Interviewer: This site on an IPExxxVDY family protein from Flavobacteriia mixes lysines, acidic residues and exposed phenylalanines. How does an antibody Fv cover the greasy rings while giving the charges partners to replace water?

The target sequence is: MCHFKIINRTSNGFLLFCPKRNLYNVSFNNLTFNFDPSEMFSFISFLDKIDTNYWEKEYENSIYEKKIPIPTLQSNFIILLNRNELNELRILLDFKTLKQLLKSGEINYKIIYN

The starting heavy and light variable domains are: VH: DVQLQESGPSLVKPSQTLSLTCSVTGDSITNDFWSWIRKFPGNRLEYMGYVYDDDFNYYNPSLKSRISITRDTSKNQYYLDLNSVTTEDTATYYCANFELEYWGQGTLVTVSA VL: DIVLTQSPATLSVTPGNSVSLSCRASQSVKKSLHWYQQKSHESPRLLIKYAYFLASGIPSRFRGRGRGTRFRLSINSVETEDFGMYFCQQSYSAVKTFGGGTKLEIK

Computed backbone of the complex, before any changes:
Amino acid sequence: MCHFKIINRTSNGFLLFCPKRNLYNVSFNNLTFNFDPSEMFSFISFLDKIDTNYWEKEYENSIYEKKIPIPTLQSNFIILLNRNELNELRILLDFKTLKQLLKSGEINYKIIYN
Amino acid sequence: DVQLQESGPSLVKPSQTLSLTCSVTGDSITNDFWSWIRKFPGNRLEYMGYVYDDDFNYYNPSLKSRISITRDTSKNQYYLDLNSVTTEDTATYYCANFELEYWGQGTLVTVSA
Amino acid sequence: DIVLTQSPATLSVTPGNSVSLSCRASQSVKKSLHWYQQKSHESPRLLIKYAYFLASGIPSRFRGRGRGTRFRLSINSVETEDFGMYFCQQSYSAVKTFGGGTKLEIK
Repeated sequence: MCHFKIINRTSNGFLLFCPKRNLYNVSFNNLTFNFDPSEMFSFISFLDKIDTNYWEKEYENSIYEKKIPIPTLQSNFIILLNRNELNELRILLDFKTLKQLLKSGEINYKIIYN
Repeated sequence: DVQLQESGPSLVKPSQTLSLTCSVTGDSITNDFWSWIRKFPGNRLEYMGYVYDDDFNYYNPSLKSRISITRDTSKNQYYLDLNSVTTEDTATYYCANFELEYWGQGTLVTVSA
Repeated sequence: DIVLTQSPATLSVTPGNSVSLSCRASQSVKKSLHWYQQKSHESPRLLIKYAYFLASGIPSRFRGRGRGTRFRLSINSVETEDFGMYFCQQSYSAVKTFGGGTKLEIK
């Protein structure tokens, strides 16, 4: 069993890490991601490269309130974020900067697996 | 600029504890996980483990309960203790960050009677 | 532990020629495979992270590829400064492991 520890927290999210399995669990609003290290690196890199101004302009006149598309592996499923949510998610995943908003020891969290 | 430097004795007798210090500059040690790696004669590299805080660490099972990695945030240093050493623990010891991007220069430790 | 097997053990090359180094994992490490260079009396230097991405300050003649269990490091137009040891390293498992290395030497 994986003993996850909270390594970062924001208003709407948690980042958990299991040292023994080298696994990340990202919880953000109604979304949960299970990442191995390479998936985590790729996701962070993708988010860092998003041009928020471009996407807000592209969907300026659309019906969508949240204008920043995050593609998924499922071709008919797109996640939409607004600027604030994207910025919060970037901060959540930058665990070297935001430490220990919630102090917890080693705790056996059950997570939702793929 | 993150920089790491190992320090400690270059010679340790069998059955004693090998103790090393890594001094970190250019970043606070609270901002990363910090590793020890060793390179044996013959170019074999072994990951020894890491520390984040007192209750959040990882040790290579091959070292069993001989290893302890700790930190001191006030000195911006972290430490390796390897108990009950033998001549097979003779190696160059490196400190590094979690992703193994920043390495110290390495320190050779010889275990000899 | 995940065993990384590097081949060849030694590779002789004339400067200006290109080479390719191999790393094979005993089980899938997905893309969590990294490449290091180590010269005599120096610490390891990160070249490629996560199979493909050049580390900061690494020249573009270095190129990584692969996923799962089979990985390669290519060096286009080898320069005299490139000679030394090359190691692959996986970070998929909690216990990180290294390959046995490939020595790149002048022919």

Designer: Every structure and binding effect we discuss is computed, with nothing measured. Numbering runs sequentially along each chain, and residues called heavy or light belong to the antibody.

Interviewer: What does heavy p.Tyr52Arg / light p.Tyr50Leu do to binding?

Designer: It greatly weakens predicted binding. Heavy Tyr52 only grazes target Lys99, but light Tyr50 lies against target Pro37, Ser38 and Phe41. The variant has no reliable placement. Lost ring packing or added positive charge near lysines could be responsible.

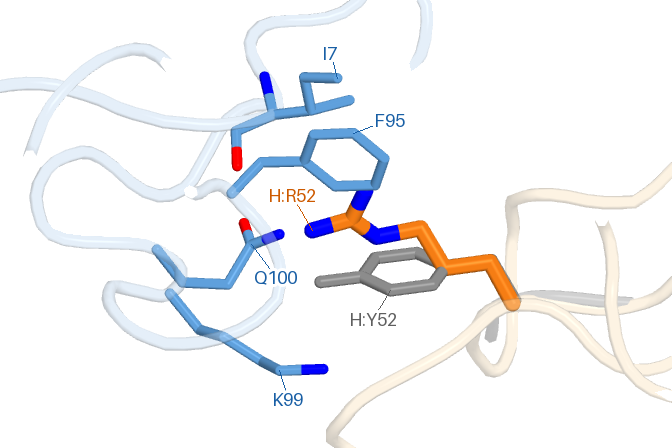
Heavy p.Tyr52Arg near target Ile7, Phe95, Lys99 and Gln100, with the old side chain gray, the new orange and the target blue. The close-ups each come from a single predicted structure, whose polar contacts are dashed; the discussion ignores those that don't recur across predictions.

Interviewer: True or false: light p.Ala94Leu binds about as well as the starting design?

Designer: False; it is predicted to bind far worse. Light Ala94, in CDR-L3, rests against target Lys20. With leucine, no dependable binding arrangement emerges, perhaps because there is little room here.

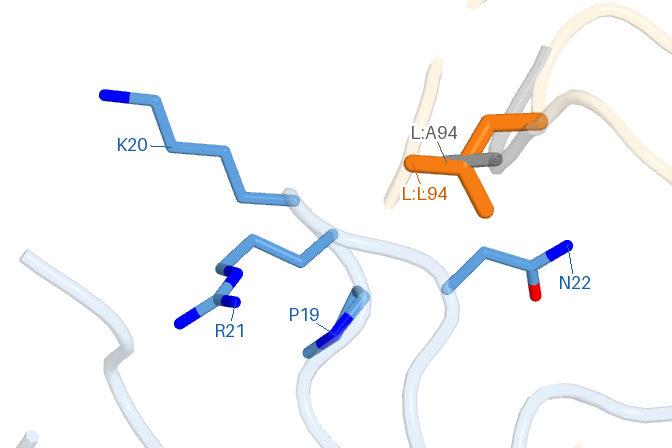
Light p.Ala94Leu beside target Pro19, Lys20, Arg21 and Asn22.

Interviewer: Does light p.Ser32Asn undermine what the starting design does well?

Designer: No, it builds on it, improving predicted binding. In CDR-L1, serine hydrogen-bonds to the backbone of target Ser38. Asparagine keeps that bond, packs against Ser38 and adds hydrogen bonds to target Asp36 and Ser38, plausibly because its amide reaches farther and both donates and accepts. Some heavy-chain contacts go, while heavy Asp53 gains a salt bridge to target Lys5. This becomes the working design.

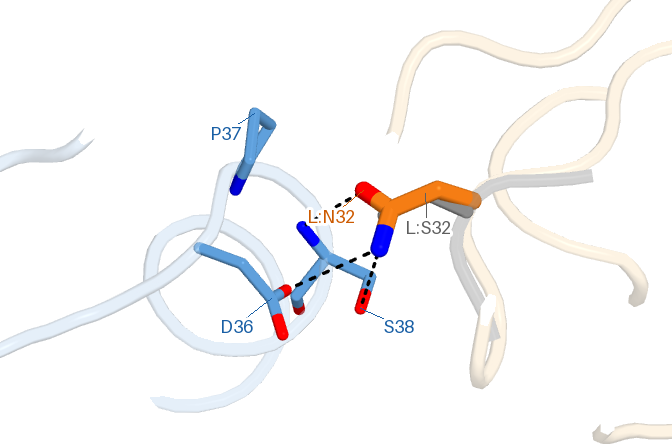
Light p.Ser32Asn beside target Asp36, Pro37 and Ser38.

Interviewer: What is your verdict on heavy p.Asn31Gly / light p.Phe53His?

Designer: Favourable; modelled binding goes up. Heavy position 31, in CDR-H1, only skims the target before and after, and light His53 keeps a ring against target Phe41. Heavy Asp32 gains packing on target Lys96, as do heavy Phe33 and Tyr52 on target Ile7. Glycine may let the loop settle, though neither substitution can take sole credit. Both carry forward.

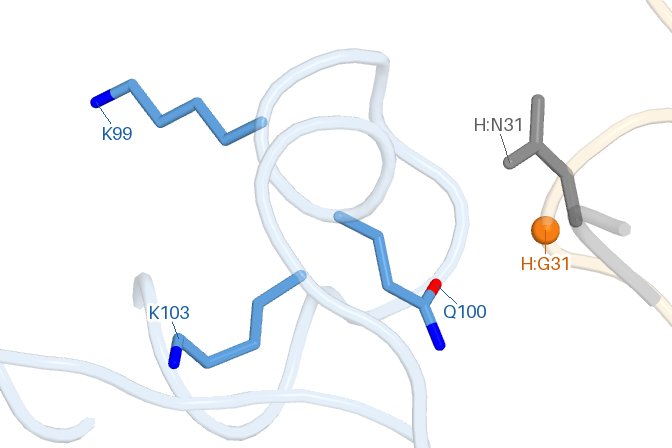
Heavy p.Asn31Gly with target Lys99, Gln100 and Lys103.

Interviewer: How does light p.Lys31Arg / light p.Tyr50Phe affect binding?

Designer: Predicted binding holds steady. Either basic residue just brushes target Ser38. Phenylalanine covers target Pro37, Ser38 and Phe41 as tyrosine does, suggesting the ring matters more than the hydroxyl. Light Ser93 loses a backbone hydrogen bond to target Asn22. Neither substitution is kept.

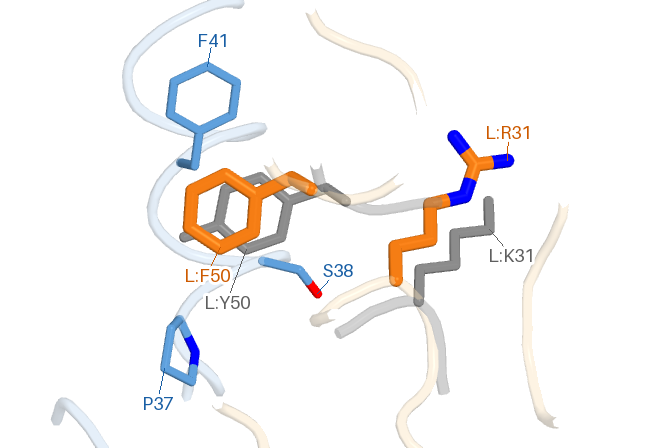
Light p.Lys31Arg / light p.Tyr50Phe with target Pro37, Ser38 and Phe41.

Interviewer: Suppose I claim heavy p.Tyr52Leu / heavy p.Phe56Thr leaves binding about equal. True or false?

Designer: False; the variant binds better in the predictions. In CDR-H2, heavy Tyr52 packs against target Lys5 and Ile7 and hydrogen-bonds to Gln100, whereas leucine lies against target Lys5 and Phe17. Threonine gives up most of heavy Phe56's contact with target Lys5, Phe17 and Pro19. Heavy Thr30 gains a backbone hydrogen bond to target Lys99, while heavy Glu99 loses its salt bridge to target Lys96. Two smaller side chains may fit these strands more comfortably. The pair joins the working design.

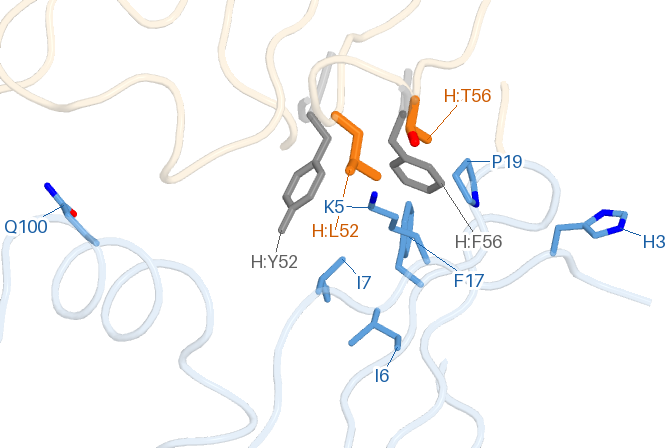
Heavy p.Tyr52Leu / heavy p.Phe56Thr with target Lys5, Ile7, Phe17, Pro19 and Gln100.

Interviewer: Does heavy p.Leu52Val undermine that design?

Designer: No, its computed binding keeps pace. The shorter valine loses leucine's hold on target Lys5 and Phe17, but heavy Tyr50 now packs against that phenylalanine, which may compensate. Leucine stays.

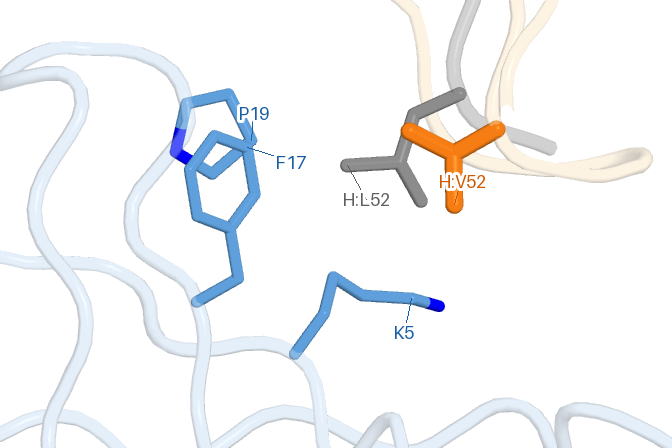
Heavy p.Leu52Val near target Lys5, Phe17 and Pro19.

Interviewer: How would you judge heavy p.Leu52Trp / heavy p.Phe98Ile?

Designer: Unfavourably; predicted binding goes down. Tryptophan keeps target Lys5 but trades Phe17 for Ile7. In CDR-H3, isoleucine makes no lasting contact where heavy Phe98 meets target Phe17. Uncovering that ring from two directions probably outweighs the restored salt bridge between heavy Glu99 and target Lys96.

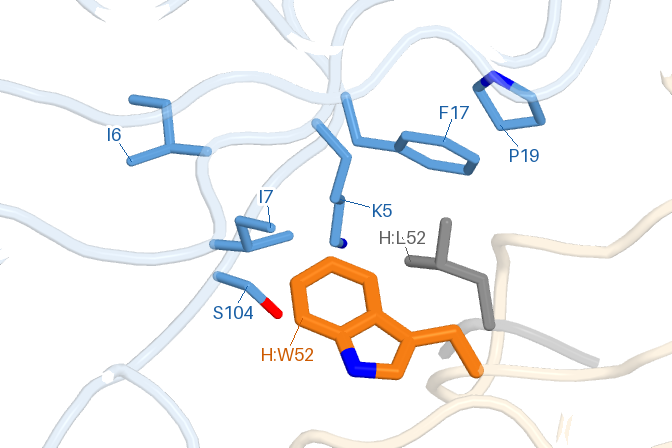
Heavy p.Leu52Trp with target Lys5, Ile7, Phe17 and Pro19.

Interviewer: What happens with heavy p.Leu52Asn / light p.Tyr92Arg?

Designer: Modelled binding weakens sharply. Polar asparagine keeps contact with target Lys5 but leaves Phe17. Light Tyr92 packs against target Asp36, whereas arginine hardly reaches it and forms no salt bridge despite the opposite charge. The links from heavy Thr30 to target Lys99 and heavy Asp32 to target Lys96 also go, so the damage seems widely spread.

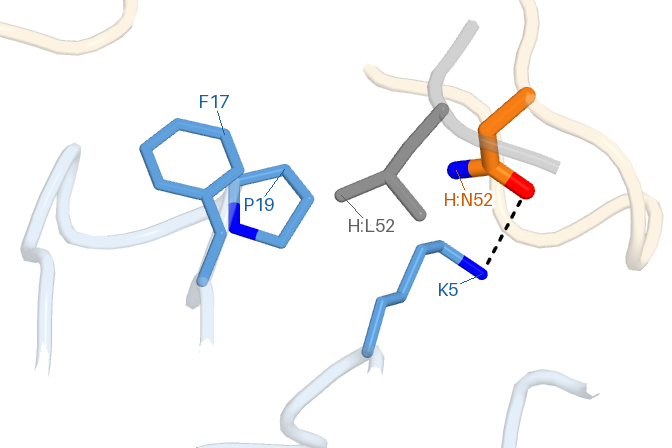
Heavy p.Leu52Asn near target Lys5, Phe17 and Pro19.

Interviewer: True or false: light p.Asn32Leu roughly matches the working design?

Designer: False; expected binding is far worse. Leucine is similar in size to asparagine, but its side chain cannot hydrogen-bond to target Asp36 or Ser38. The variant cannot be placed with confidence, so blaming those unpartnered polar groups is an inference.

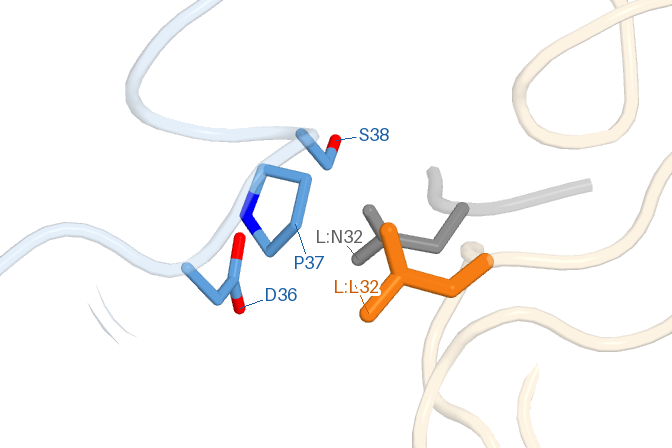
Light p.Asn32Leu beside target Asp36, Pro37 and Ser38.

Interviewer: Does light p.Asn32Gln / light p.Ser91Thr undercut the working design?

Designer: Yes, severely, according to the prediction. Glutamine's extra carbon may carry the amide past target Asp36 and Ser38. Threonine's added methyl may crowd the spot where light Ser91 makes a backbone hydrogen bond to target Asn22. With paired substitutions and no trustworthy structure, either remains possible.

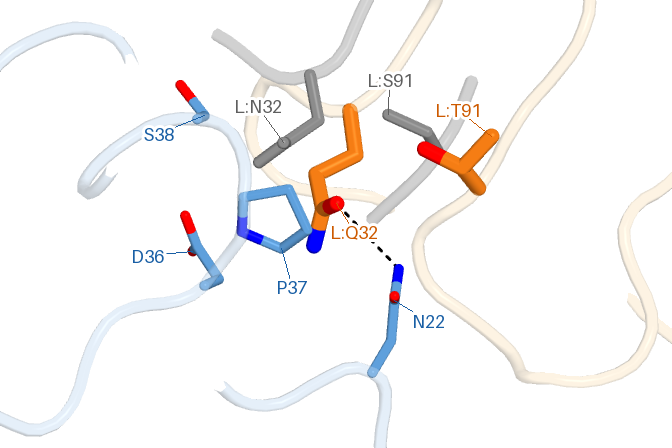
Light p.Asn32Gln / light p.Ser91Thr with target Asn22, Asp36, Pro37 and Ser38.

Interviewer: What verdict does heavy p.Leu52Ala / light p.Ser93Asn get?

Designer: Unfavourable; computed binding falls a long way. Alanine loses target Phe17 and only brushes Lys5, while light position 93 stays marginal to target Asn22. Heavy Asp54 gains a salt bridge to target Lys5, but the heavy Thr30 and Asp32 links disappear, along with light Tyr92's packing on target Asp36. This round cannot apportion the loss between the substitutions.

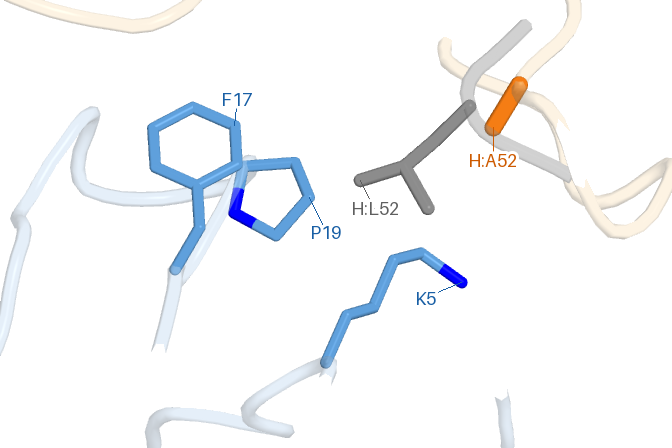
Heavy p.Leu52Ala near target Lys5, Phe17 and Pro19.

Interviewer: What does heavy p.Leu52Phe / light p.His53Lys do?

Designer: It weakens predicted binding. Phenylalanine meets target Ile7 instead of Lys5 and Phe17. Lysine still lies against target Phe41, though a flexible, charged chain may suit that ring less than histidine does. Either change could contribute.

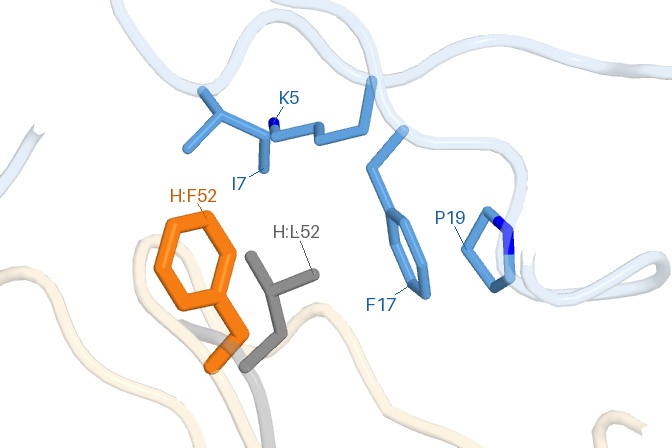
Heavy p.Leu52Phe with target Lys5, Ile7, Phe17 and Pro19.

Interviewer: I claim light p.Asn32Ser / light p.His53Lys binds about as well as the working design. Is that true?

Designer: No; it is modelled to bind worse. Serine retains only the bond to target Ser38's backbone, while lysine still contacts target Phe41. Heavy Leu52 also leaves target Phe17, and light Ala94 leaves target Lys20. The earlier round favouring asparagine on its own suggests that the reversal contributes, but lysine's share is unknown.

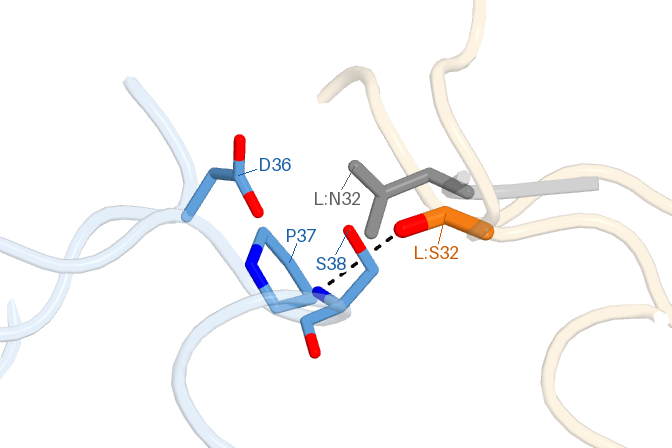
Light p.Asn32Ser beside target Asp36, Pro37 and Ser38.

Interviewer: Does heavy p.Tyr50Val undermine the working design?

Designer: Yes, with a large predicted loss. This CDR-H2 tyrosine only grazes target Phe17 and Pro19, yet with valine, which makes no stable contact, the antibody shifts. New contacts form with target Pro19 and Lys5, but heavy Leu52 leaves target Phe17 and the CDR-H1 links to target Lys96 and Lys99 break. The tyrosine may brace the surrounding loops.

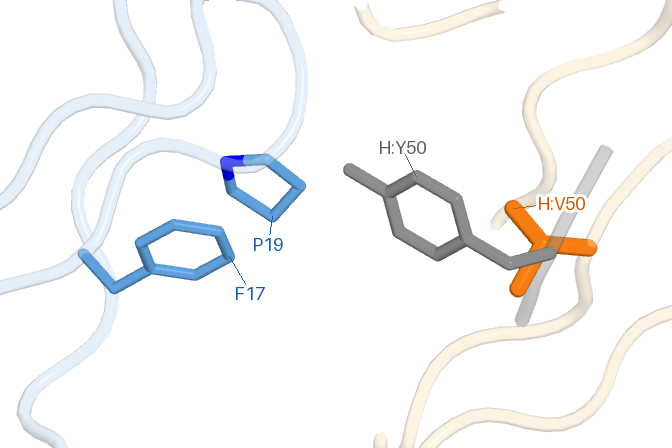
Heavy p.Tyr50Val near target Phe17 and Pro19.

Interviewer: Your verdict on heavy p.Gly31Asn / heavy p.Asp32Glu?

Designer: Unfavourable; expected binding drops. Where glycine skims target Lys96, asparagine packs against target Lys99. Glutamate, however, loses aspartate's salt bridge to target Lys96, and some packing on target Phe17 and Lys20 goes too. The charge is unchanged, so side-chain length or loop shape may matter.

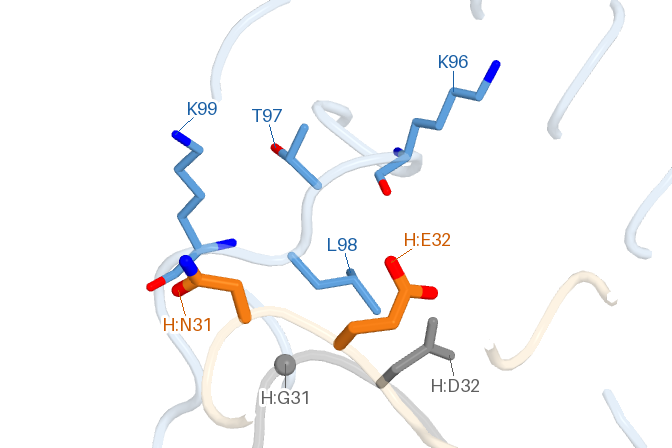
Heavy p.Gly31Asn / heavy p.Asp32Glu with target Lys96, Thr97, Leu98 and Lys99.

Interviewer: What effect does heavy p.Gly31Ala / heavy p.Asp53Ser have?

Designer: Nothing notable; predicted binding is level. Alanine, like glycine, only brushes target Lys96. Serine gives up the salt bridge to target Lys5, heavy Thr30 loses its bond to target Lys99, and heavy Leu52 leaves target Phe17. The contacts don't explain why this costs so little. Neither substitution is kept.

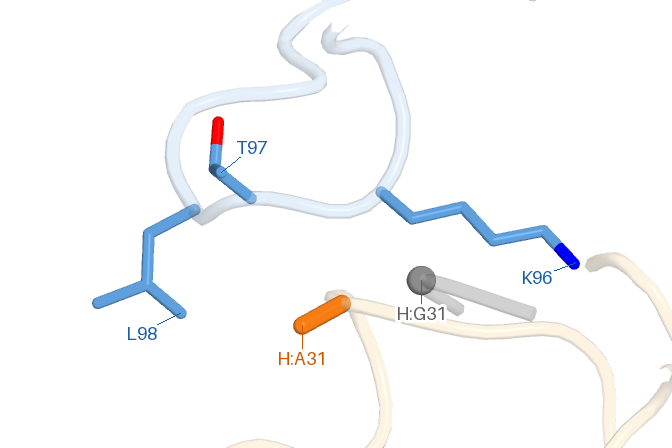
Heavy p.Gly31Ala near target Lys96, Thr97 and Leu98.

Interviewer: Which design comes out best overall?

Designer: The one carrying heavy p.Asn31Gly / p.Tyr52Leu / p.Phe56Thr and light p.Ser32Asn / p.Phe53His. It is predicted to bind far better than the start, with a confidently modelled interface.

Its sequence is: VH: DVQLQESGPSLVKPSQTLSLTCSVTGDSITGDFWSWIRKFPGNRLEYMGYVLDDDTNYYNPSLKSRISITRDTSKNQYYLDLNSVTTEDTATYYCANFELEYWGQGTLVTVSA VL: DIVLTQSPATLSVTPGNSVSLSCRASQSVKKNLHWYQQKSHESPRLLIKYAYHLASGIPSRFRGRGRGTRFRLSINSVETEDFGMYFCQQSYSAVKTFGGGTKLEIK

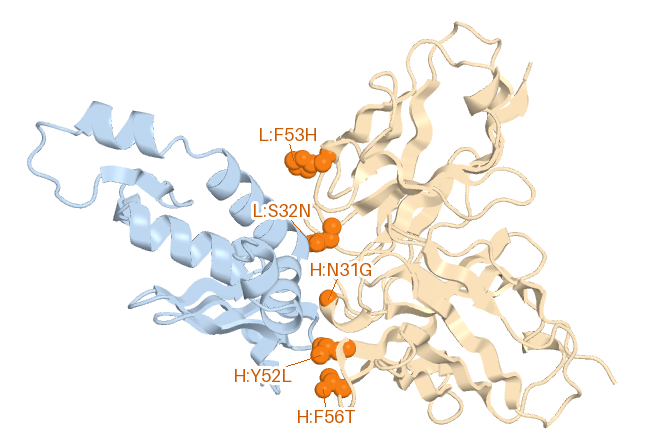
The whole final complex, with the target pale blue, the antibody pale orange and side chains that differ from the start as orange spheres.

Interviewer: So what does this target want from a binder?

Designer: The predictions most clearly favour asparagine at light 32, hydrogen-bonding to target Asp36 and Ser38, with light Lys30 nearby pairing with target Asp36 and Glu39. They favour rings at light 50 and 53 against target Phe41, and heavy Phe33 and Phe98 around target Phe17. A medium aliphatic residue suits heavy 52 alongside threonine at heavy 56. A small residue suits heavy 31, next to heavy Asp32 and its salt bridge to target Lys96.

They disfavour leucine at light 32 or 94, where polarity and small size respectively seem important, and trimming heavy Tyr50 to valine, however slight its direct contact. Large rings at heavy 52 and longer side chains at light or heavy 32 also look best avoided, though that evidence comes from paired substitutions.